# Refining a minibinder against SecB

The target is the preprotein translocase subunit SecB from Bacteroidota, possibly represented here by one domain.

Target sequence: MIPYRISLIETKQFAIFPDKFINGENVNIDTNYNFDLKSDFSQIRCTSNIKFTQQENLILILEVACHFDIAEDGIDYIKNQNKVPVDFLRYMATIVVGTARGIIHAKTDTTVLNTIVLPPINLVDAIGEDLIFEGLSVKK

The starting design is an 83-residue minibinder: NPPSPEEDALFEALKENNARRKQLSQQMAAARKRGDKAEHERAMAEYRALQKEMFAVLNASPRLQKRMDEEWFFLKVYQGGAQ

This is the structural model for those sequences.
């Protein structure tokens, strides 16, 4: 529903820690999705921090952000509804996860971590509600 | 016209407000994970008050709103994972 385009992709941090990596053993993955907004509502940025651990050892970290330019009709919708809809939040996060998966593959392909894959993420569970604004101006 | 000392103070206050709301969102996520409902509610109340204050200041000052165009205003963090 909200019209948008992707205007920027940033890899803000990437590091691997292969010393204690055990190929074939389970890896635990923690993610988060941080949403920022420009004051005129013209852009939303979704930043994901992704951390792989194995047996309490840090294996890989990635911080990646995608910037989304919001068209005027989308800005009007957000302001009139006092919210960013959960479906749009999930859509943005889906793009960030796909971007992160590609970055992880590209940066680990020539290393001992080349068997690590960012699996599908259940974004319905992770992002479960609309982003509601408190005290946003005027629906007069 | 150049910004007044009062406008400069408001500009810095908005940046501090933004940083504090980010911190509170992280505290809320941590409190939820450990089941600390009382801390989550306290952090949420402060977060909501700061967000209200932020929008009130921005809406009352178009000049300050334009000045803040280069700043990103924190909204929310969501936690996830995979198995």
């Amino acid at each position: 529903m909200i019209p948008y385009r992707i205007s920027l992709i940033e890899t803000k941090q990437f590091a691997i820690f292969p010393d204690k990596f055990i190929n074939g053993e389970n890896v635990n993955i923690d993610t988060n999705y941080n949403f920022d907004l420009k004051s005129d509502f013209s852009q939303i940025r979704c930043t994901s921090n992704i951390k792989f651990t194995q047996q309490e050892n840090l294996i890989l970290i990635l911080e990646v952000a995608c910037h989304f330019d919001i068209a005027e009709d989308g800005i009007d919708y957000i302001k009139n509804q006092n919210k960013v809809p959960v479906d749009f939040l999930r859509y943005m996060a889906t793009i960030v996860v796909g971007t992160a998966r590609g970055i992880i593959h590209a940066k680990t392909d020539t290393t001992v971590l080349n068997t690590i894959v960012l699996p599908p993420i259940n974004l319905v569970d992770a992002i479960g509600e609309d982003l509601i604004f408190e005290g946003l101006s005027v629906k007069k | 016209n150049p910004p007044s000392p009062e406008e400069d103070a408001l500009f810095e206050a908005l940046k501090e407000n933004n940083a504090r709301r980010k911190q509170l969102s992280q505290q809320m996520a941590a409190a939820r994970k450990r089941g600390d409902k009382a801390e989550h509610e306290r952090a949420m109340a402060e977060y909501r008050a700061l967000q209200k204050e932020m929008f009130a200041v921005l809406n009352a000052s178009p000049r300050l709103q334009k000045r803040m165009d280069e700043e990103w205003f924190f909204l929310k963090v969501y936690q996830g994972g995979a198995q």

All structures and outcomes here are computed, and no experiment supports the statements about binding.

The binder's C-terminal strand pairs backbone to backbone with the target strand running from Ile29 to Leu37. Binder Trp72 rests near one end of this pairing, while Tyr78 reaches target Phe35, Leu89, Ala126 and Ile127. The binder's second helix lies against the target loop around Phe133, and its third passes target Ser39. Each design is made from the running best and compared with it, and mutations always refer to the binder.

## The second helix and the paired strand

Gln51Asn is predicted to bind more weakly than the start. The glutamine packs against target Phe133 and Glu134 and hydrogen-bonds to the Glu134 backbone. Asparagine, one carbon shorter, only grazes the loop, which suggests that reach matters here.

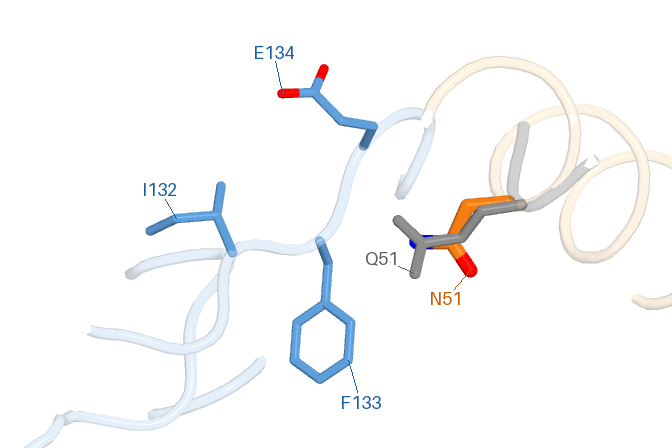
Gln51Asn beside target Ile132, Phe133 and Glu134, with the old side chain gray, the new one orange and target residues blue. Only one of the repeated predictions is pictured each time, with dashes for its possible hydrogen bonds; a bond that most other predictions lack is treated as absent in the text.

Gly81Asn leaves the score essentially unchanged, and glycine stays. Both residues merely brush target Ile29, Asp30 and Thr31, so the added amide finds no partner.

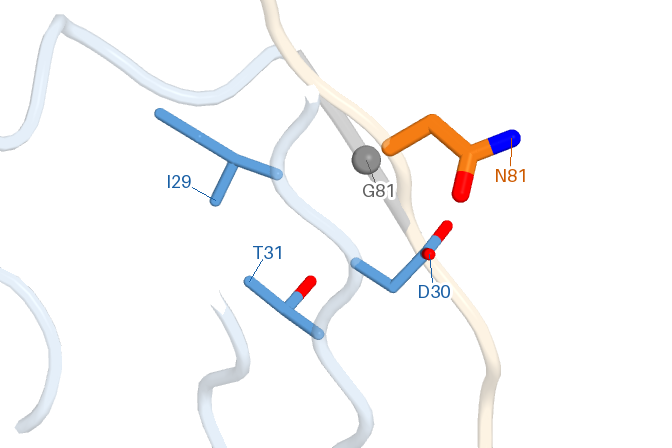
Gly81Asn near target Ile29, Asp30 and Thr31.

With Tyr78Arg, predicted binding is far weaker. The tyrosine packs into a largely hydrophobic pocket and hydrogen-bonds to the backbone of target Glu129, whereas the arginine variant cannot be placed reliably. A flexible, charged side chain is probably a poor substitute for the ring.

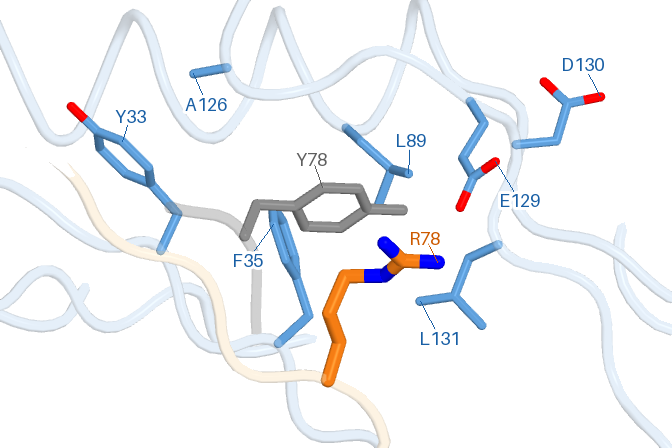
Tyr78Arg, laid onto the earlier design's pose, with target Tyr33, Phe35, Leu89, Ala126, Glu129, Asp130 and Leu131.

Phe74Gly is far inferior by the score. The phenylalanine packs only on target Asn34, yet without it the binding position becomes uncertain. That contact hardly explains so large an effect; glycine may also loosen the loop leading into the strand.

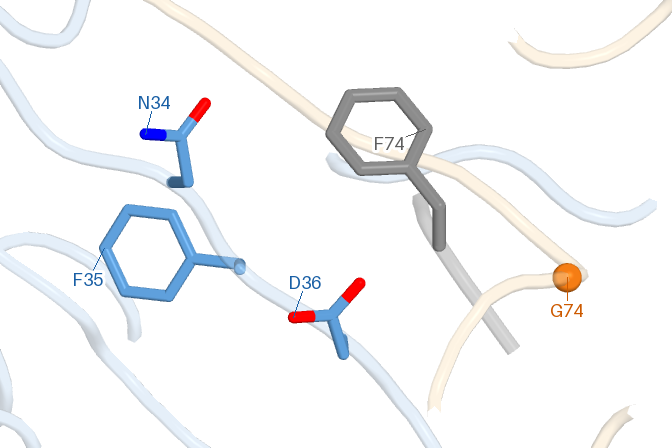
Phe74Gly beside target Asn34, Phe35 and Asp36.

Lys76His is predicted to bind more tightly and becomes the running best. The lysine pairs with the backbone of target Phe35, packs on Leu131 and forms a salt bridge with Glu129. Histidine instead packs on and hydrogen-bonds to target Asn34.

The pose also shifts, with much of the strand sliding by two residues. Binder Phe74 takes over most of Trp72's site, Leu75 pairs with target Leu37, and Val77 inherits Leu75's hydrophobic contacts. The gain may come from this whole rearrangement.

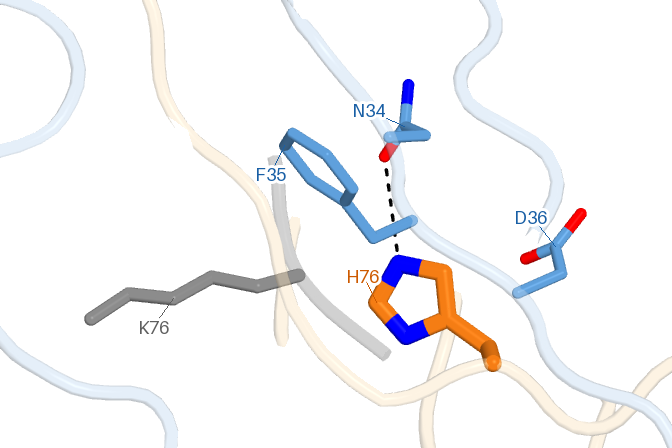
Lys76His with target Asn34, Phe35 and Asp36, the old binder laid onto the new pose.

## Along the strand and its neighbors

Phe55Met + Leu75Met + Gly80Gln is predicted to bind much more weakly. Phe55 packs on target Phe41, Phe133, Gly135 and Leu136, while methionine makes only glancing contact. Met75 keeps its backbone bond, but Gln80 loses glycine's pairing with target Tyr33, and binder Tyr78 loses part of its pocket. This design alone cannot apportion the damage.

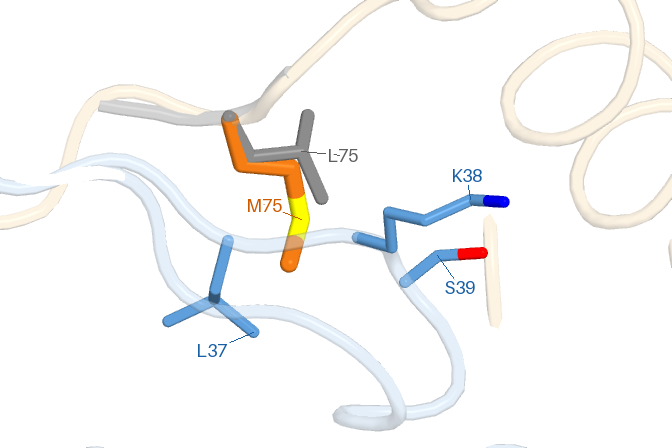
Leu75Met beside target Leu37, Lys38 and Ser39.

By the score, Phe74Tyr + Leu75Phe + Val77Glu is inferior. The pose shifts, and residue 74 trades its broad site around target Arg45 and His67 for Leu37, Phe41 and Phe133. Phe75 loses the backbone bond to target Leu37. Glu77 lies on target Asn32 and Asn34, away from valine's hydrophobic patch, where a charge would plausibly be unwelcome.

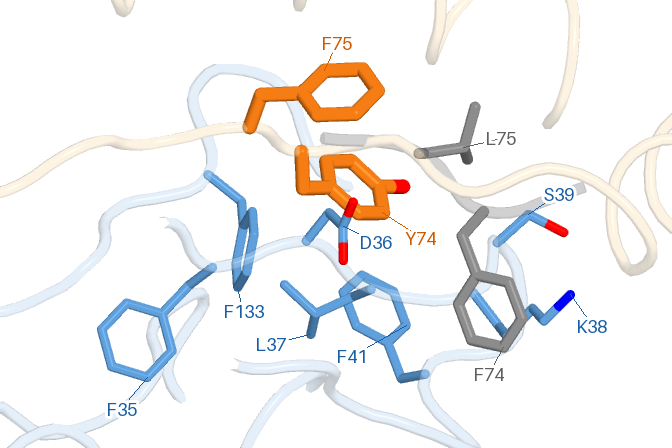
Phe74Tyr and Leu75Phe with target Phe35, Asp36, Leu37, Lys38, Ser39, Phe41 and Phe133, the old binder laid onto the new pose.

Gly81Leu is predicted to bind about as tightly as the running best and is not kept. Glycine's backbone bond to target Ala126 gives way to leucine packing on Asn32, perhaps an even trade. The hydrogen bond to target Asn34 also passes from binder His76 to Gln79.

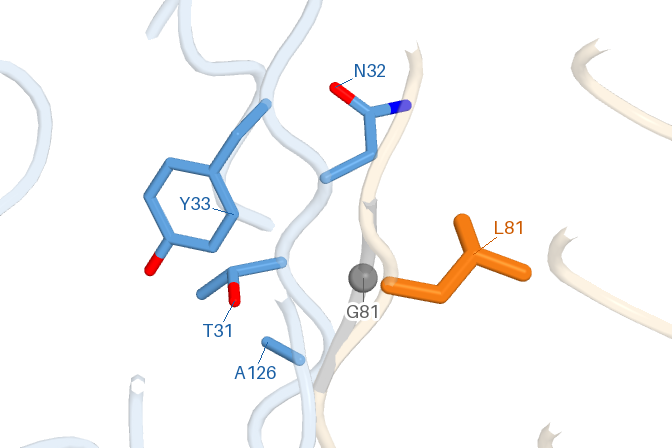
Gly81Leu among target Thr31, Asn32, Tyr33 and Ala126.

Predicted binding weakens with Asn59Thr + Phe74Leu + Ala82Arg. Residue 59 loses its faint contacts, while Arg82 gains a salt bridge to target Asp30 that alanine cannot make. In the shifted pose, Leu74 takes over Leu75's backbone bond to target Leu37 but gives up the phenylalanine's extensive packing. The salt bridge apparently cannot offset the combined losses.

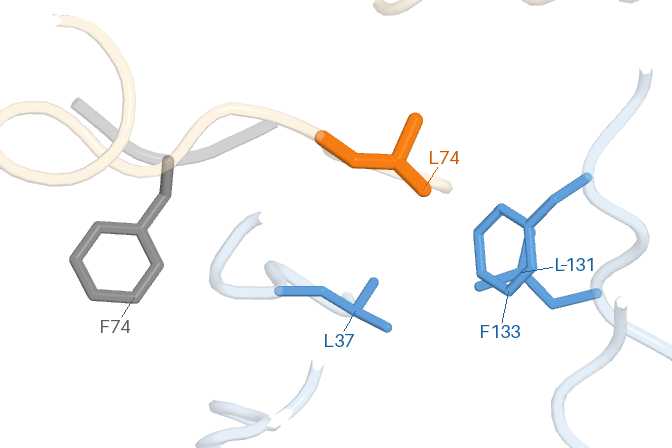
Phe74Leu with target Leu37, Leu131 and Phe133, the old binder laid onto the new pose.

Gln51Tyr is inferior by the score. The ring only skims target Leu131 through Glu134, and glutamine's hydrogen bond to the Glu134 backbone disappears. Since asparagine also loses this bond, the site seems to need an amide at the right distance.

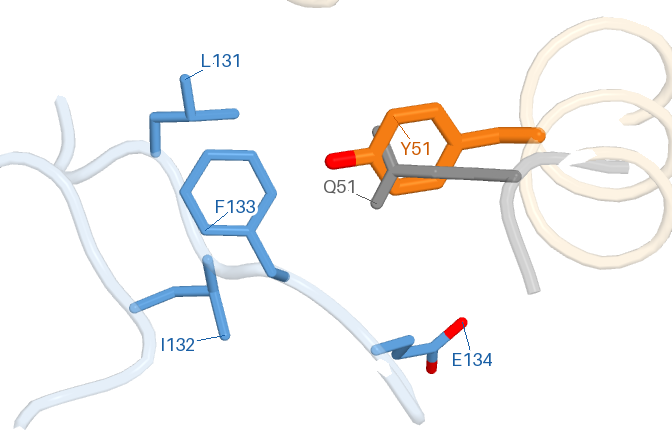
Gln51Tyr beside target Leu131, Ile132, Phe133 and Glu134.

Leu75Trp is expected to bind far more weakly. Leucine pairs with target Leu37 and packs on Ser39, whereas tryptophan drops both contacts and lies against Phe133. Binder Phe74 and Tyr78 also lose contacts, suggesting that the bulky ring disturbs the surrounding fit.

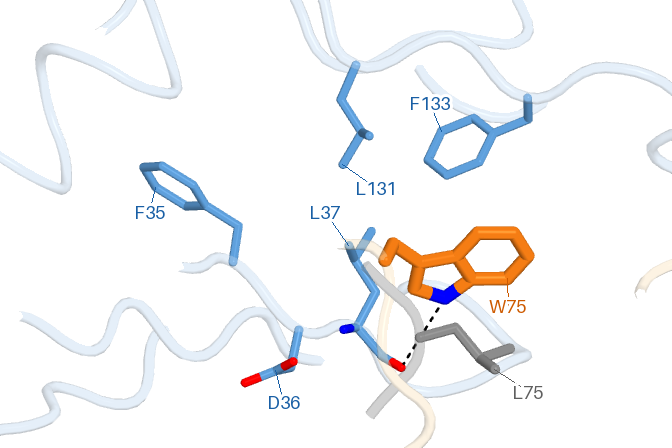
Leu75Trp with target Phe35, Asp36, Leu37, Leu131 and Phe133, the old binder laid onto the new pose.

Gln79Ser is superior by the score and is carried forward. Glutamine barely engages the target strand, while the compact serine hydrogen-bonds to target Asn34, replacing the bond from His76. Binder Tyr78 also gains a hydrogen bond to the backbone of target Gly128, so better seating of this neighbor may contribute.

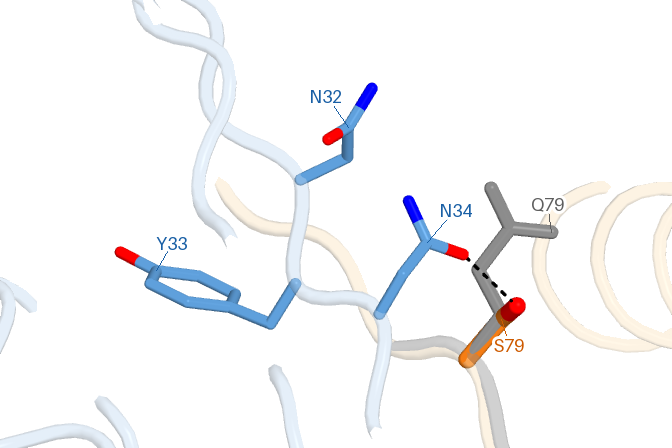
Gln79Ser beside target Asn32, Tyr33 and Asn34.

## The helices and the flanking target loops

Phe55Met, now on its own, is predicted to bind far more weakly. Of the ring's contacts with target Phe41, Phe133, Gly135 and Leu136, methionine retains only the last. A broad aromatic face seems necessary to span this patch, and its loss could account for much of the earlier triple mutant's decline.

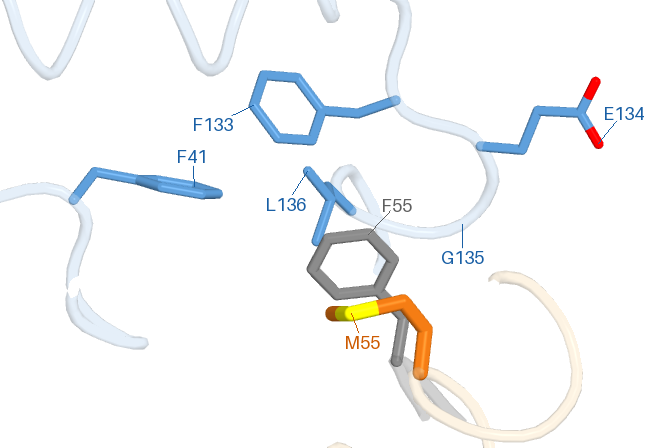
Phe55Met among target Phe41, Phe133, Glu134, Gly135 and Leu136.

Arg48Leu + Gln65His + Gly81Leu is predicted to bind more tightly, making it the running best. Leu48 still packs on target Glu134, though arginine's salt bridge is gone. His65 packs on and hydrogen-bonds to target Ser39, which glutamine scarcely reaches, and Leu81 this time preserves the backbone bond to target Ala126. Binder His40 and Gln51 also gain hydrogen bonds. Gly81Leu alone makes little difference in the earlier design, but no single mutation can be credited here.

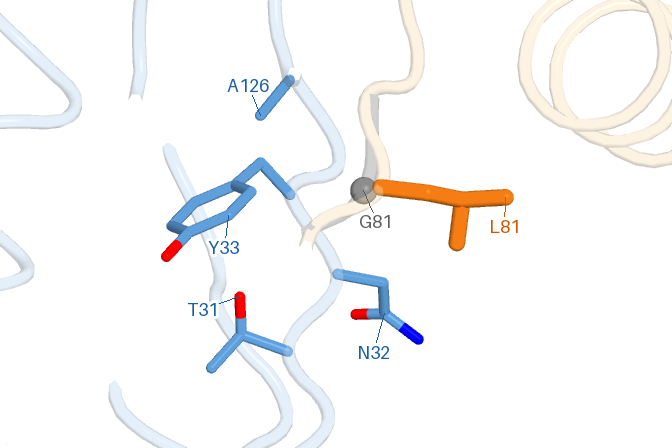
Gly81Leu with target Thr31, Asn32, Tyr33 and Ala126.

The score places Leu48Ile + His65Phe + Leu75Trp far below the running best. Ile48 keeps the packing on target Glu134, but Phe65 cannot make histidine's hydrogen bond to Ser39. Trp75 retains leucine's contacts here, while binder Phe55 and Trp72 lose packing. The tryptophan is a suspect given its result alone, although the other mutations may contribute.

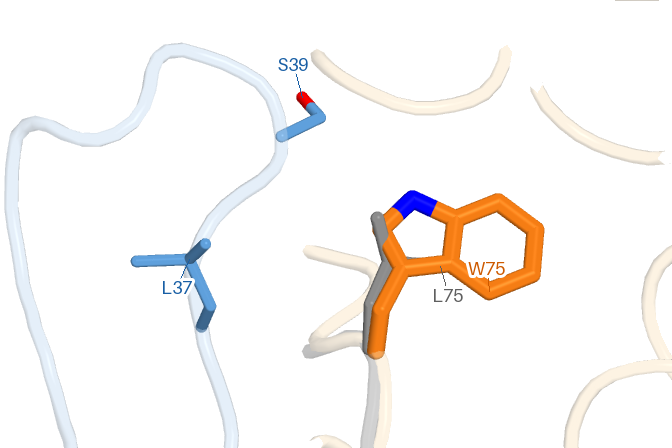
Leu75Trp beside target Leu37 and Ser39.

Lys52Arg makes no appreciable difference to predicted binding, so lysine remains. Arginine adds a salt bridge to target Glu134 but loses packing on Gly135. Exposed charge pairs often gain little because they compete with water.

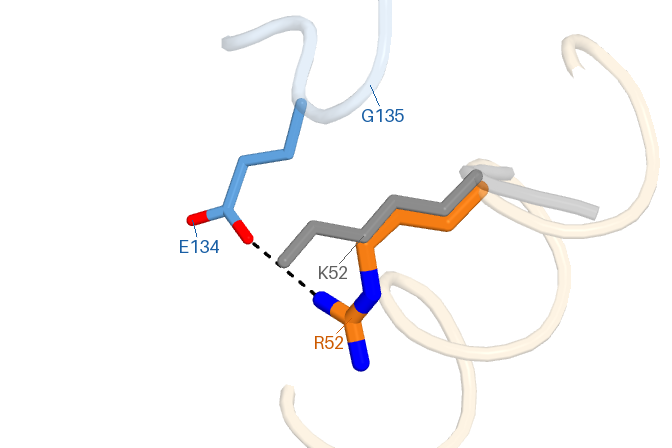
Lys52Arg beside target Glu134 and Gly135.

## What the SecB surface asks of a binder

The best design overall carries Arg48Leu + Gln65His + Lys76His + Gln79Ser + Gly81Leu. It is far superior to the start by the score, and its interface is modelled with confidence.

Final sequence: NPPSPEEDALFEALKENNARRKQLSQQMAAARKRGDKAEHERAMAEYLALQKEMFAVLNASPRLHKRMDEEWFFLHVYSGLAQ

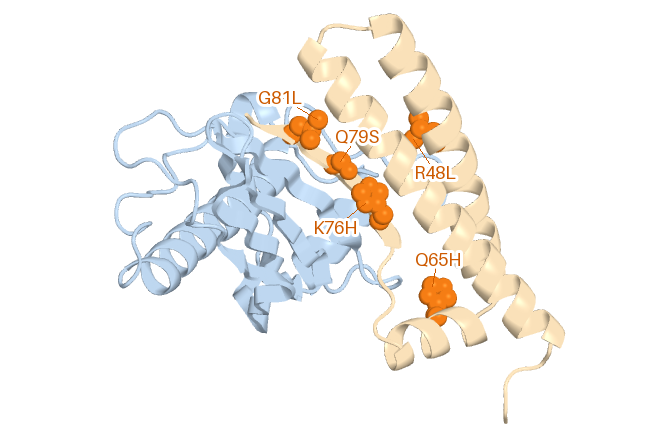
The whole final complex, with the target pale blue, the binder pale orange and side chains that differ from the start as orange spheres.

The predictions favor a strand paired along target Thr31 to Leu37 and anchored by hydrophobic side chains. Binder Phe74 covers the site near target Arg45 and His67, Val77 meets Phe35, Leu37 and Leu131, and Tyr78 fills the pocket by Leu89 and Ile127. Leucine suits position 75, while His76 and the small, polar Ser79 engage target Asn34.

On the helices, they favor an aromatic ring at binder position 55 between target Phe41 and Phe133, and glutamine at 51 to reach the loop backbone. Histidine at 65 fits target Ser39, although it is only tested alongside other mutations.

They argue against replacing the aromatic anchors, placing tryptophan at 75 or accepting mutations that break strand pairing. Salt bridges to target Glu129 and Glu134 appear dispensable, so close packing and well-placed hydrogen bonds deserve priority.